Side-chain replacements in a minibinder against a hydrogenase maturation protease

The target was a hydrogenase maturation protease from unclassified Candidatus Omnitrophota, possibly a single domain of it: MKTLVIGYGNTLRCDDGVGIHVAQEIEKEGFDGVEVRTCQQLHMDLVSEFGDYDRIILADASVDGEEVEMRKIRPTSQNFMASSHHLGPELLLRLSEITHFGEPELYLCMVRGRCFDYGDQLSEEAKGRARSAIGQIKNLIAEGGVTVDARS

The starting binder had 80 residues and two helices: SEEEFERRAERIFEKLDELVFELLRMLDELRNSGIDSEEVEEYEEQIREAIRAIIKIAVRLRRRVRARRRLFRRLRRRRR

Backbone model:
């Protein structure tokens, strides 16, 4: 199984960098069949690589909700005129399906931050939550896709 | 200049995104119409092909932007 882990966010905005931190820690440990990348934001052209992986795991910061949330992104079956001016994981997966670039399993791991002010350090809360997120990602890599769906 | 090149490239990426979003809206409108004919299916396929082509253009452009970034850094470091 070939897995891509992508951490994204702005490391100059305190906890908005937590997804990048999570990805960097996964990269440090080094897992067979796991590639790691970091970036500031997702781009639509990522879809062209979806056929290269069986599984893609996104790590990002959130401002509310659960402290750590891991969910599997499902292909939408709805045809709707969504005002999707924002690039999200659901849109990426839909684009991959309609263009036939690939159909990887896609997961989003969100880590709730406390601080989003100007600053280059994670809060202690975010560091603790990141350790939990890292553990969940490692379990997913090792067990071939066990997830907790926090919303249907 | 490097700054102007980067700004123009980013604007182009934004326009490519807008085109894909508009094509997605057209595809959704056709599917929501409930019309299931060979002509509609062919039009839907043309829209999907256009989206795929635009994404490929974005890939090529991002590769060129990255390559130019690396070249500029090398030229700055050069000693004559």
């Amino acid at each position: 199984m070939k897995t891509l882990v992508i951490g994204y966010g702005n490391t100059l905005r305190c906890d908005d960098g937590v997804g990048i931190h999570v990805a960097q820690e996964i990269e440090k440990e080094g897992f067979d069949g796991v590639e790691v990348r970091t970036c500031q934001q997702l781009h639509m052209d990522l879809v062209s690589e979806f056929g290269d992986y069986d599984r893609i795991i996104l790590a990002d910061a959130s401002v509310d909700g659960e402290e750590v949330e891991m969910r599997k992104i499902r292909p939408t079956s709805q045809n709707f005129m969504a005002s999707s001016h924002h690039l999200g994981p659901e849109l990426l997966l839909r684009l991959s399906e309609i263009t036939h670039f690939g159909e990887p399993e896609l997961y989003l791991c969100m880590v709730r931050g406390r601080c989003f002010d100007y600053g280059d350090q994670l809060s202690e809360e975010a560091k603790g939550r990141a350790r939990s997120a890292i553990g969940q990602i490692k379990n997913l890599i090792a067990e071939g896709g066990v997830t907790v769906d926090a919303r249907s | 200049s490097e700054e102007e090149f980067e700004r123009r490239a980013e604007r182009i990426f934004e326009k490519l995104d807008e085109l894909v979003f508009e094509l997605l809206r057209m595809l959704d409108e056709l599917r929501n119409s409930g019309i299931d004919s060979e002509e509609v299916e062919e039009y839907e396929e043309q829209i999907r092909e256009a989206i795929r082509a635009i994404i490929k253009i974005a890939v090529r452009l991002r590769r060129r932007v990255r390559a130019r970034r690396r070249l500029f850094r090398r030229l700055r470091r050069r000693r004559r």

At the site, the binder's first helix laid Val20, Phe21 and Leu24 against a hydrophobic patch formed by the target's Met44, Leu91 and Leu95. Its second helix ran past the target's Ile98, Thr99 and Phe101. Salt bridges joined binder Asp28 to target Arg94 and binder Arg62 to target Asp45.

All the structures and binding effects that follow came from a predictive model, and none from a bench experiment. Each mutant was compared with the parent sequence, meaning the best design up to that point.

Mutant 1. p.Ile55Arg was predicted to be very harmful. Ile55, on the binder's second helix, had rested against the target's Phe101. With arginine there, the model could not place the binder reliably. A long, charged chain was probably a poor substitute for compact hydrocarbon beside that ring, and isoleucine stayed.

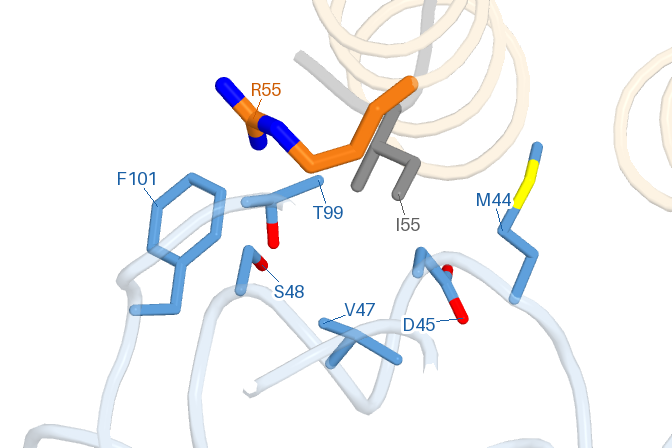
p.Ile55Arg near target Met44, Thr99 and Phe101, with the old side chain in gray, the new one in orange and target residues in blue. These views use one predicted model apiece and draw its polar contacts as dashes; the text follows the consensus of the predictions, so the two can differ.

Mutant 2. For p.Ile55Lys, the predicted effect was negative. Again no trustworthy binding mode emerged, so there were no new contacts to set against the old one with target Phe101. Lysine may have posed a similar problem to arginine, and it was dropped.

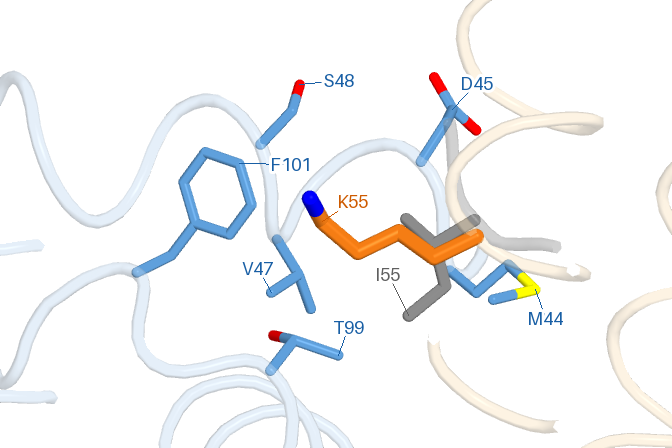
p.Ile55Lys beside target Met44, Val47 and Phe101.

Mutant 3. p.Phe21Val was predicted to be helpful. The phenylalanine, on the first helix, had leaned on the target's Met44, His85 and Leu91, whereas valine only grazed Met81, Leu87 and Leu91. Elsewhere, binder Glu10 and Phe13 reached target His43 as binder Arg62 eased away from it, and binder Leu16 met target Met44. Removing the ring may have let the helix settle differently. This became the parent sequence.

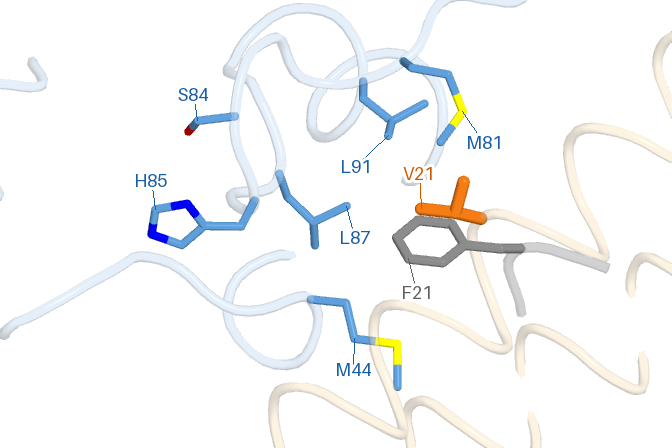
p.Phe21Val among target Met44, Met81, His85, Leu87 and Leu91.

Mutant 4. p.Asp17Glu left predicted binding about where it was. In the parent sequence, this first-helix aspartate hydrogen-bonded to the target's His43 and the backbone of Met44. Glutamate, one carbon longer, lost those bonds and lay against Met44 and Leu87, while binder Arg62 took up a hydrogen bond to target His43. The gains and losses apparently balanced, and the mutant was not kept.

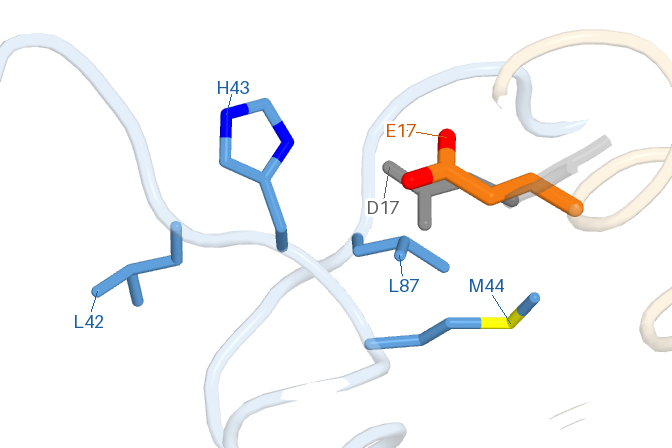
p.Asp17Glu next to target His43, Met44 and Leu87.

Mutant 5. The replacement p.Arg25Lys was predicted to be harmless. The first-helix arginine had only brushed the target's Met81, and lysine kept the charge but made no lasting contact. A new hydrogen bond from binder Glu10 to target Gln41 brought no evident benefit. Arginine remained.

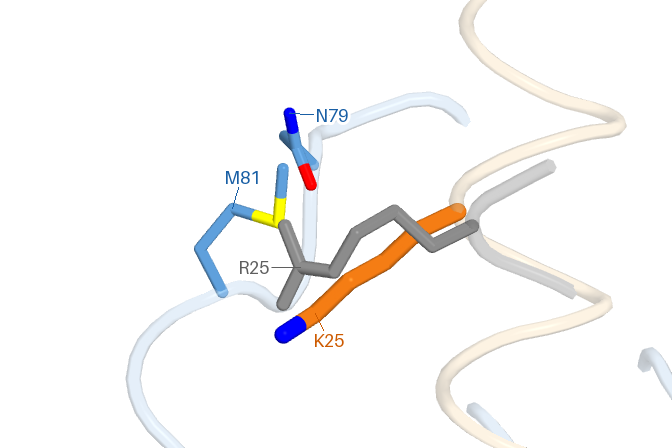
p.Arg25Lys near target Asn79 and Met81.

Mutant 6. With p.Arg79Leu, the predicted effect was neutral. This position lay at the far end of the binder's second helix, where neither side chain engaged the target. That probably explained why losing a charge mattered so little, and the parent sequence stood.

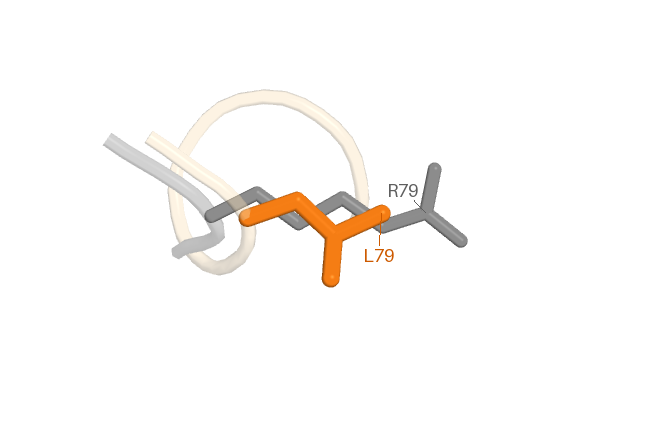
p.Arg79Leu, with the old binder laid onto the new pose and no target residue close enough to draw.

Mutant 7. Together, p.Asp17Ser + p.Ile51Lys + p.Val59Ile were predicted to be harmful. The binder adopted a different pose, in which none of the new residues held on to the target. Gone were the hydrogen bonds of binder Asp17, the light touch of binder Ile51 on target Leu95 and Thr99, and the contact of binder Val59 with target Asp45. No single replacement could be blamed, and all were discarded.

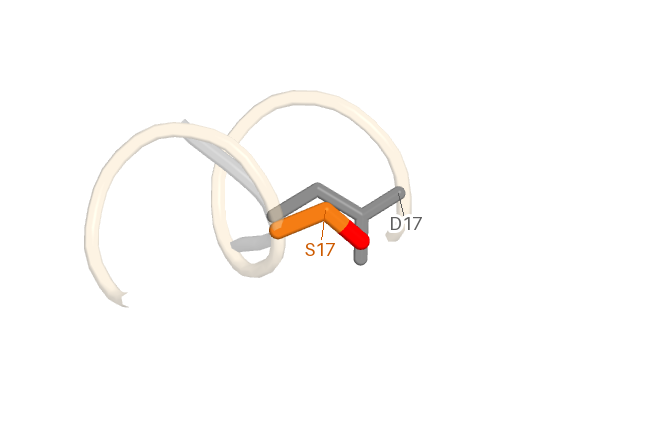
p.Asp17Ser, with the old binder laid onto the new pose and no target residue within drawing range.

Mutant 8. p.Arg25Thr made no appreciable difference to predicted binding. The short, uncharged threonine gave up arginine's faint contact with target Met81. Taken with the lysine result, this suggested that neither length nor charge mattered much at binder position 25. It was not adopted.

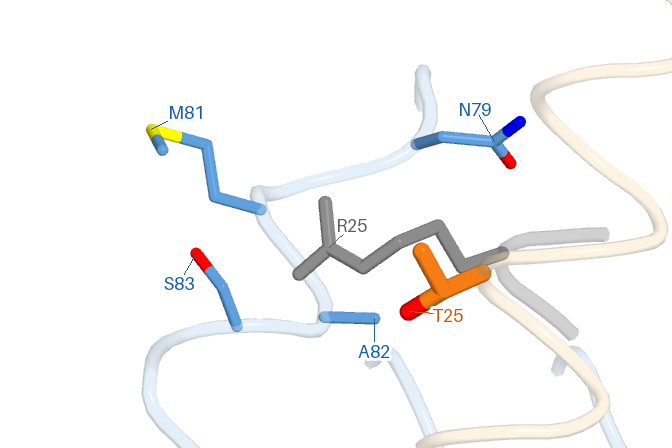
p.Arg25Thr near target Asn79, Met81 and Ala82.

Mutant 9. The predicted effect of p.Ile55Trp was strongly negative. Isoleucine had been touching the target's Met44 and Phe101. Tryptophan kept both, spread onto Val47, Ser48, Leu95 and Thr99, and hydrogen-bonded to the Met44 backbone. Although the second helix also gained polar contacts, binder Glu10, Phe13 and Leu16 lost their hold on target His43 and Met44. The bulky ring may have disturbed the seating of the helices, so a wider footprint was no guarantee of a better design. Isoleucine was retained.

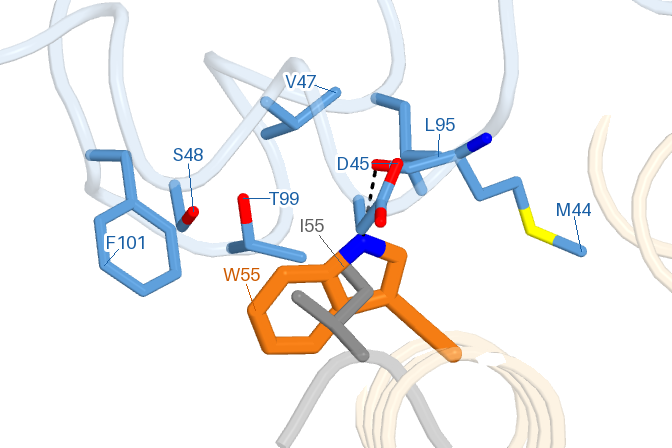
p.Ile55Trp among target Met44, Val47, Ser48, Leu95, Thr99 and Phe101.

Mutant 10. p.Ile55Lys, now in the Val21 background, was predicted to be very harmful. This time lysine could be placed, and it touched target Met44 and Phe101 as isoleucine had. However, binder Leu24 came away from target Leu91 and Leu95, and binder Leu16 from target Met44. A flexible, charged chain seemed unable to support the surrounding hydrophobic packing, and it was rejected again.

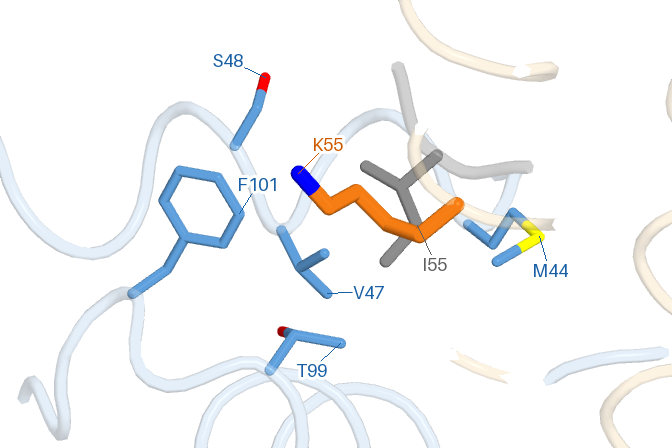
p.Ile55Lys with target Met44, Ser48 and Phe101.

Mutant 11. The combination p.Phe13Met + p.Asp28Glu + p.Arg48Lys was predicted to be harmless. Binder Met13 kept phenylalanine's contact with target His43 and added Asp45. Binder Glu28 traded the salt bridge with target Arg94 for contact with Phe80, and binder Lys48 sat more firmly on target Ile98. Opposing effects could have cancelled, and none of these was carried forward.

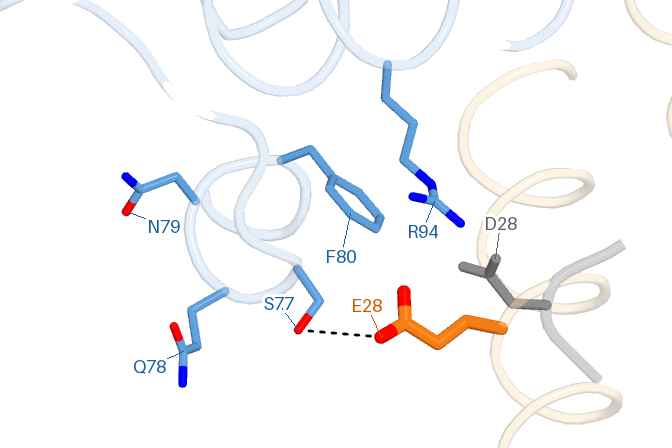
p.Asp28Glu near target Asn79, Phe80 and Arg94.

Mutant 12. For p.Asp17Glu + p.Leu19Arg + p.Val59Ala, the predicted effect was positive. Binder Glu17 lost aspartate's hydrogen bonds but stayed against target Leu87, and position 19 was off the interface before and after. On the second helix, Ala59 only skimmed target Asp45, which valine had pressed against. Binder Ile55, Lys56 and Arg62 gained contacts with target Ser48, Phe101 and His43, respectively, while binder Glu10, Phe13 and Leu16 lost theirs.

The smaller alanine may have let the second helix approach more closely. Still, p.Asp17Glu had been neutral alone and the other replacements were never isolated, so the credit belonged to the set. All three entered the parent sequence.

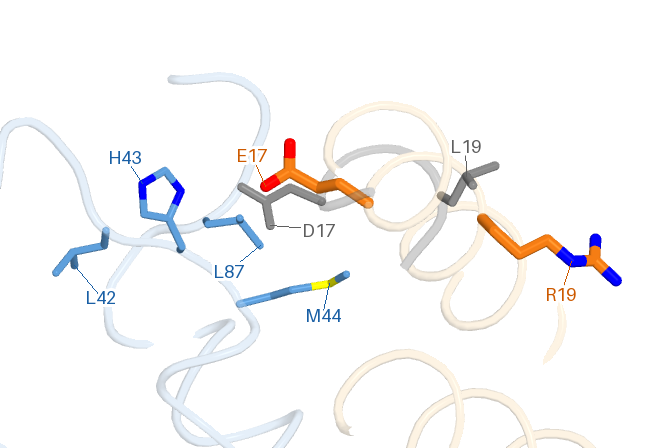
p.Asp17Glu + p.Leu19Arg, with target His43, Met44 and Leu87.

Mutant 13. p.Val21Gly was predicted to be harmless. By now the binder's valine had no persistent contact with the target, and glycine came only lightly against target Asn79 and Met81. This fitted the idea that the earlier gain came from removing phenylalanine more than from anything valine supplied. Valine stayed.

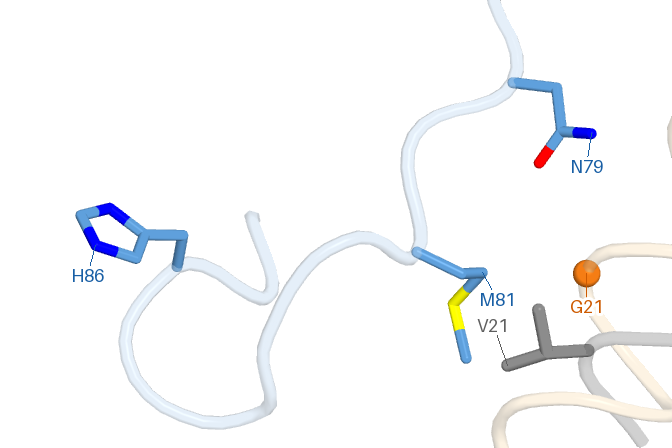
p.Val21Gly near target Asn79, Met81 and His86.

Mutant 14. Predicted binding was essentially unchanged by p.Ile54Thr. Both side chains, on the second helix, just reached the target's Met44. Such a marginal position apparently tolerated a smaller, more polar residue, but the replacement was not kept.

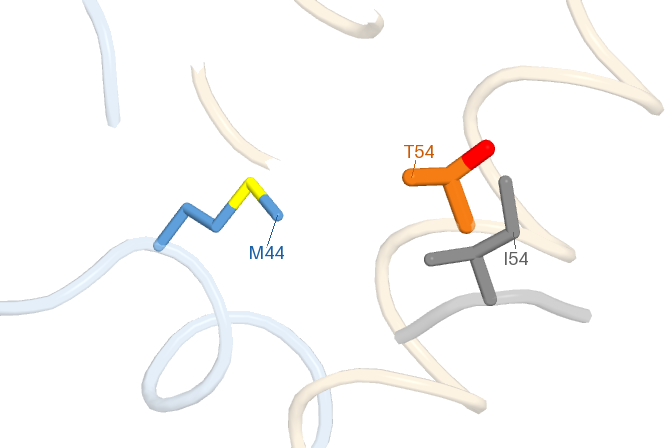
p.Ile54Thr beside target Met44.

Mutant 15. p.Ile55Leu was predicted to be harmful. In this parent sequence, isoleucine lay against the target's Val47, Ser48 and Phe101, and leucine exchanged Ser48 for Met44. On the first helix, Glu17 lost target Leu87 and Val20 lost target Leu95. Because these isomers differ in where they branch, shape evidently mattered as well as hydrophobicity. Isoleucine remained.

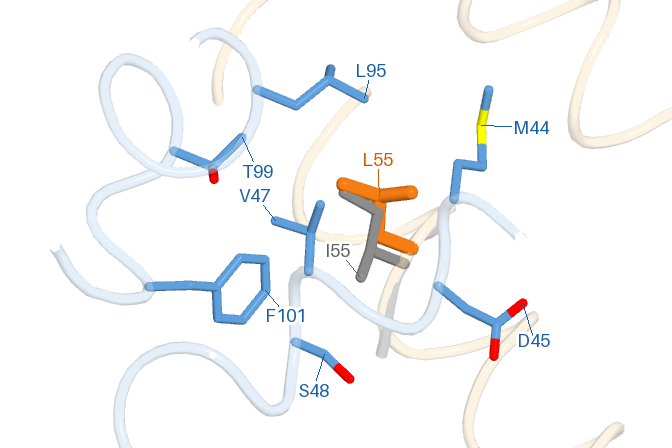
p.Ile55Leu among target Met44, Val47, Ser48 and Phe101.

Mutant 16. The charge reversal p.Glu44Lys had a neutral predicted effect. Neither residue at this position on the binder's second helix engaged the target. Binder Leu27 and Asp28 picked up contacts along the target loop from Asn79 to Met81, without any clear gain, and the parent sequence was unchanged.

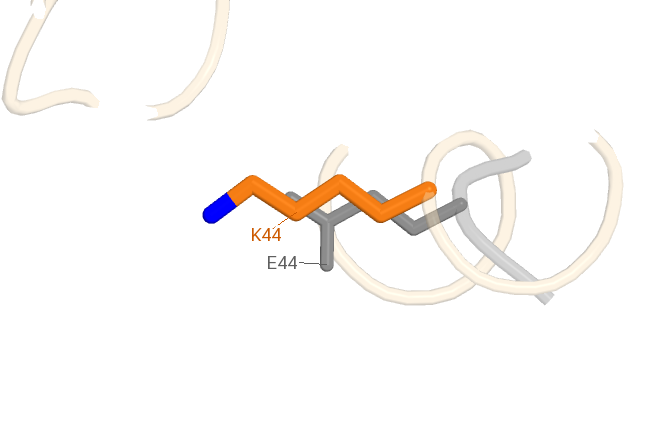
p.Glu44Lys, with no target residue near enough to be drawn.

Mutant 17. p.Phe13Trp + p.Leu16Arg + p.Arg62Asn was predicted to be very harmful. Binder Trp13 lost a faint contact with target Asp45, and binder Arg16 put a charge beside target Met44. Binder Asn62 still hydrogen-bonded to target Asp45, but arginine's salt bridge and its bond to target His43 disappeared. Binder Arg66 also came close to the like-charged target Arg37. Losing the salt bridge was a plausible cause, though it was not tested alone. The set was rejected.

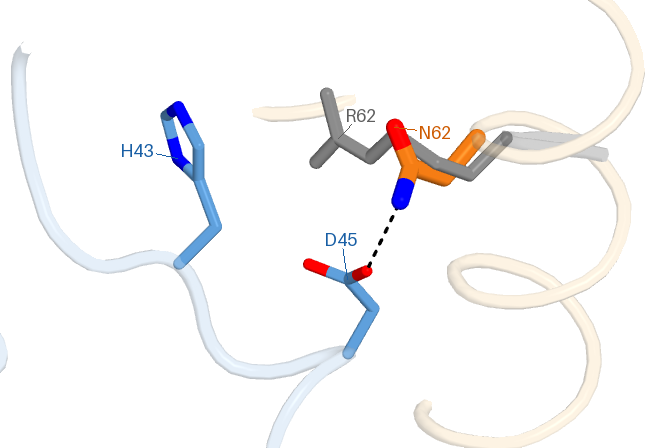
p.Arg62Asn facing target His43 and Asp45.

Mutant 18. p.Glu17Tyr was predicted to be helpful. Glutamate had touched only the target's Leu87. Tyrosine lay against Met44, Leu87 and Leu91 and hydrogen-bonded to the backbone of His86, although binder Val20 lost target Leu95. An aromatic ring with a polar tip probably suited this hydrophobic patch and its bordering loop better than a carboxylate did. The replacement was kept.

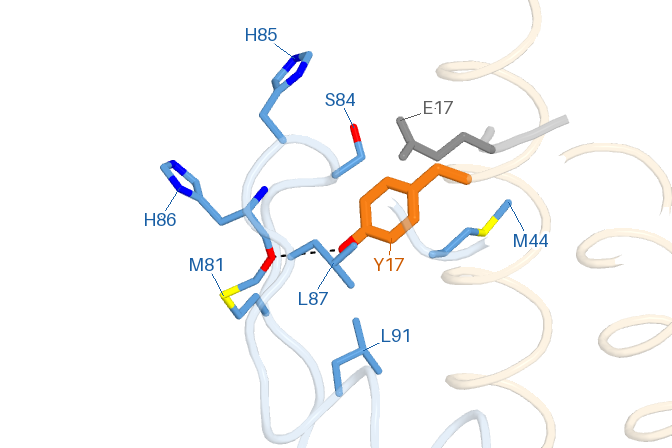
p.Glu17Tyr among target Met44, His86, Leu87 and Leu91.

That mutant was the best design overall. It differed from the start by p.Asp17Tyr + p.Leu19Arg + p.Phe21Val + p.Val59Ala, was predicted to bind far better, and had a confidently modelled interface.

Its sequence was: SEEEFERRAERIFEKLYERVVELLRMLDELRNSGIDSEEVEEYEEQIREAIRAIIKIAARLRRRVRARRRLFRRLRRRRR

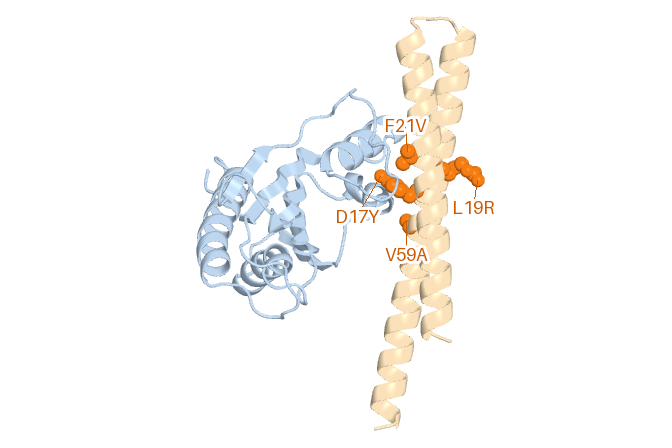
The whole final complex, with the target in pale blue, the binder in pale orange and the side chains that differ from the start as orange spheres.

So what did this target want from a binder? On the first helix, the predictions favored tyrosine at position 17, covering target Met44, Leu87 and Leu91, and a small residue at 21. Binder Val20, Leu24 and Leu27 completed that hydrophobic face against target Met44, Leu95 and Ile98, though they were never varied.

On the second helix, the predictions favored isoleucine at 55, fitted against target Val47, Ser48 and Phe101, with binder Ile51, Arg52 and Lys56 alongside on target Thr99 and Phe101. More tentatively, since the evidence came from combined replacements, they favored alanine at 59 and an arginine at 62 to meet target His43 and Asp45. Binder positions 25, 44, 54 and 79 tolerated the replacements tried.

The things to avoid, by these predictions, were a bulky ring at binder position 21 and positive charge, extra bulk or even altered branching at 55.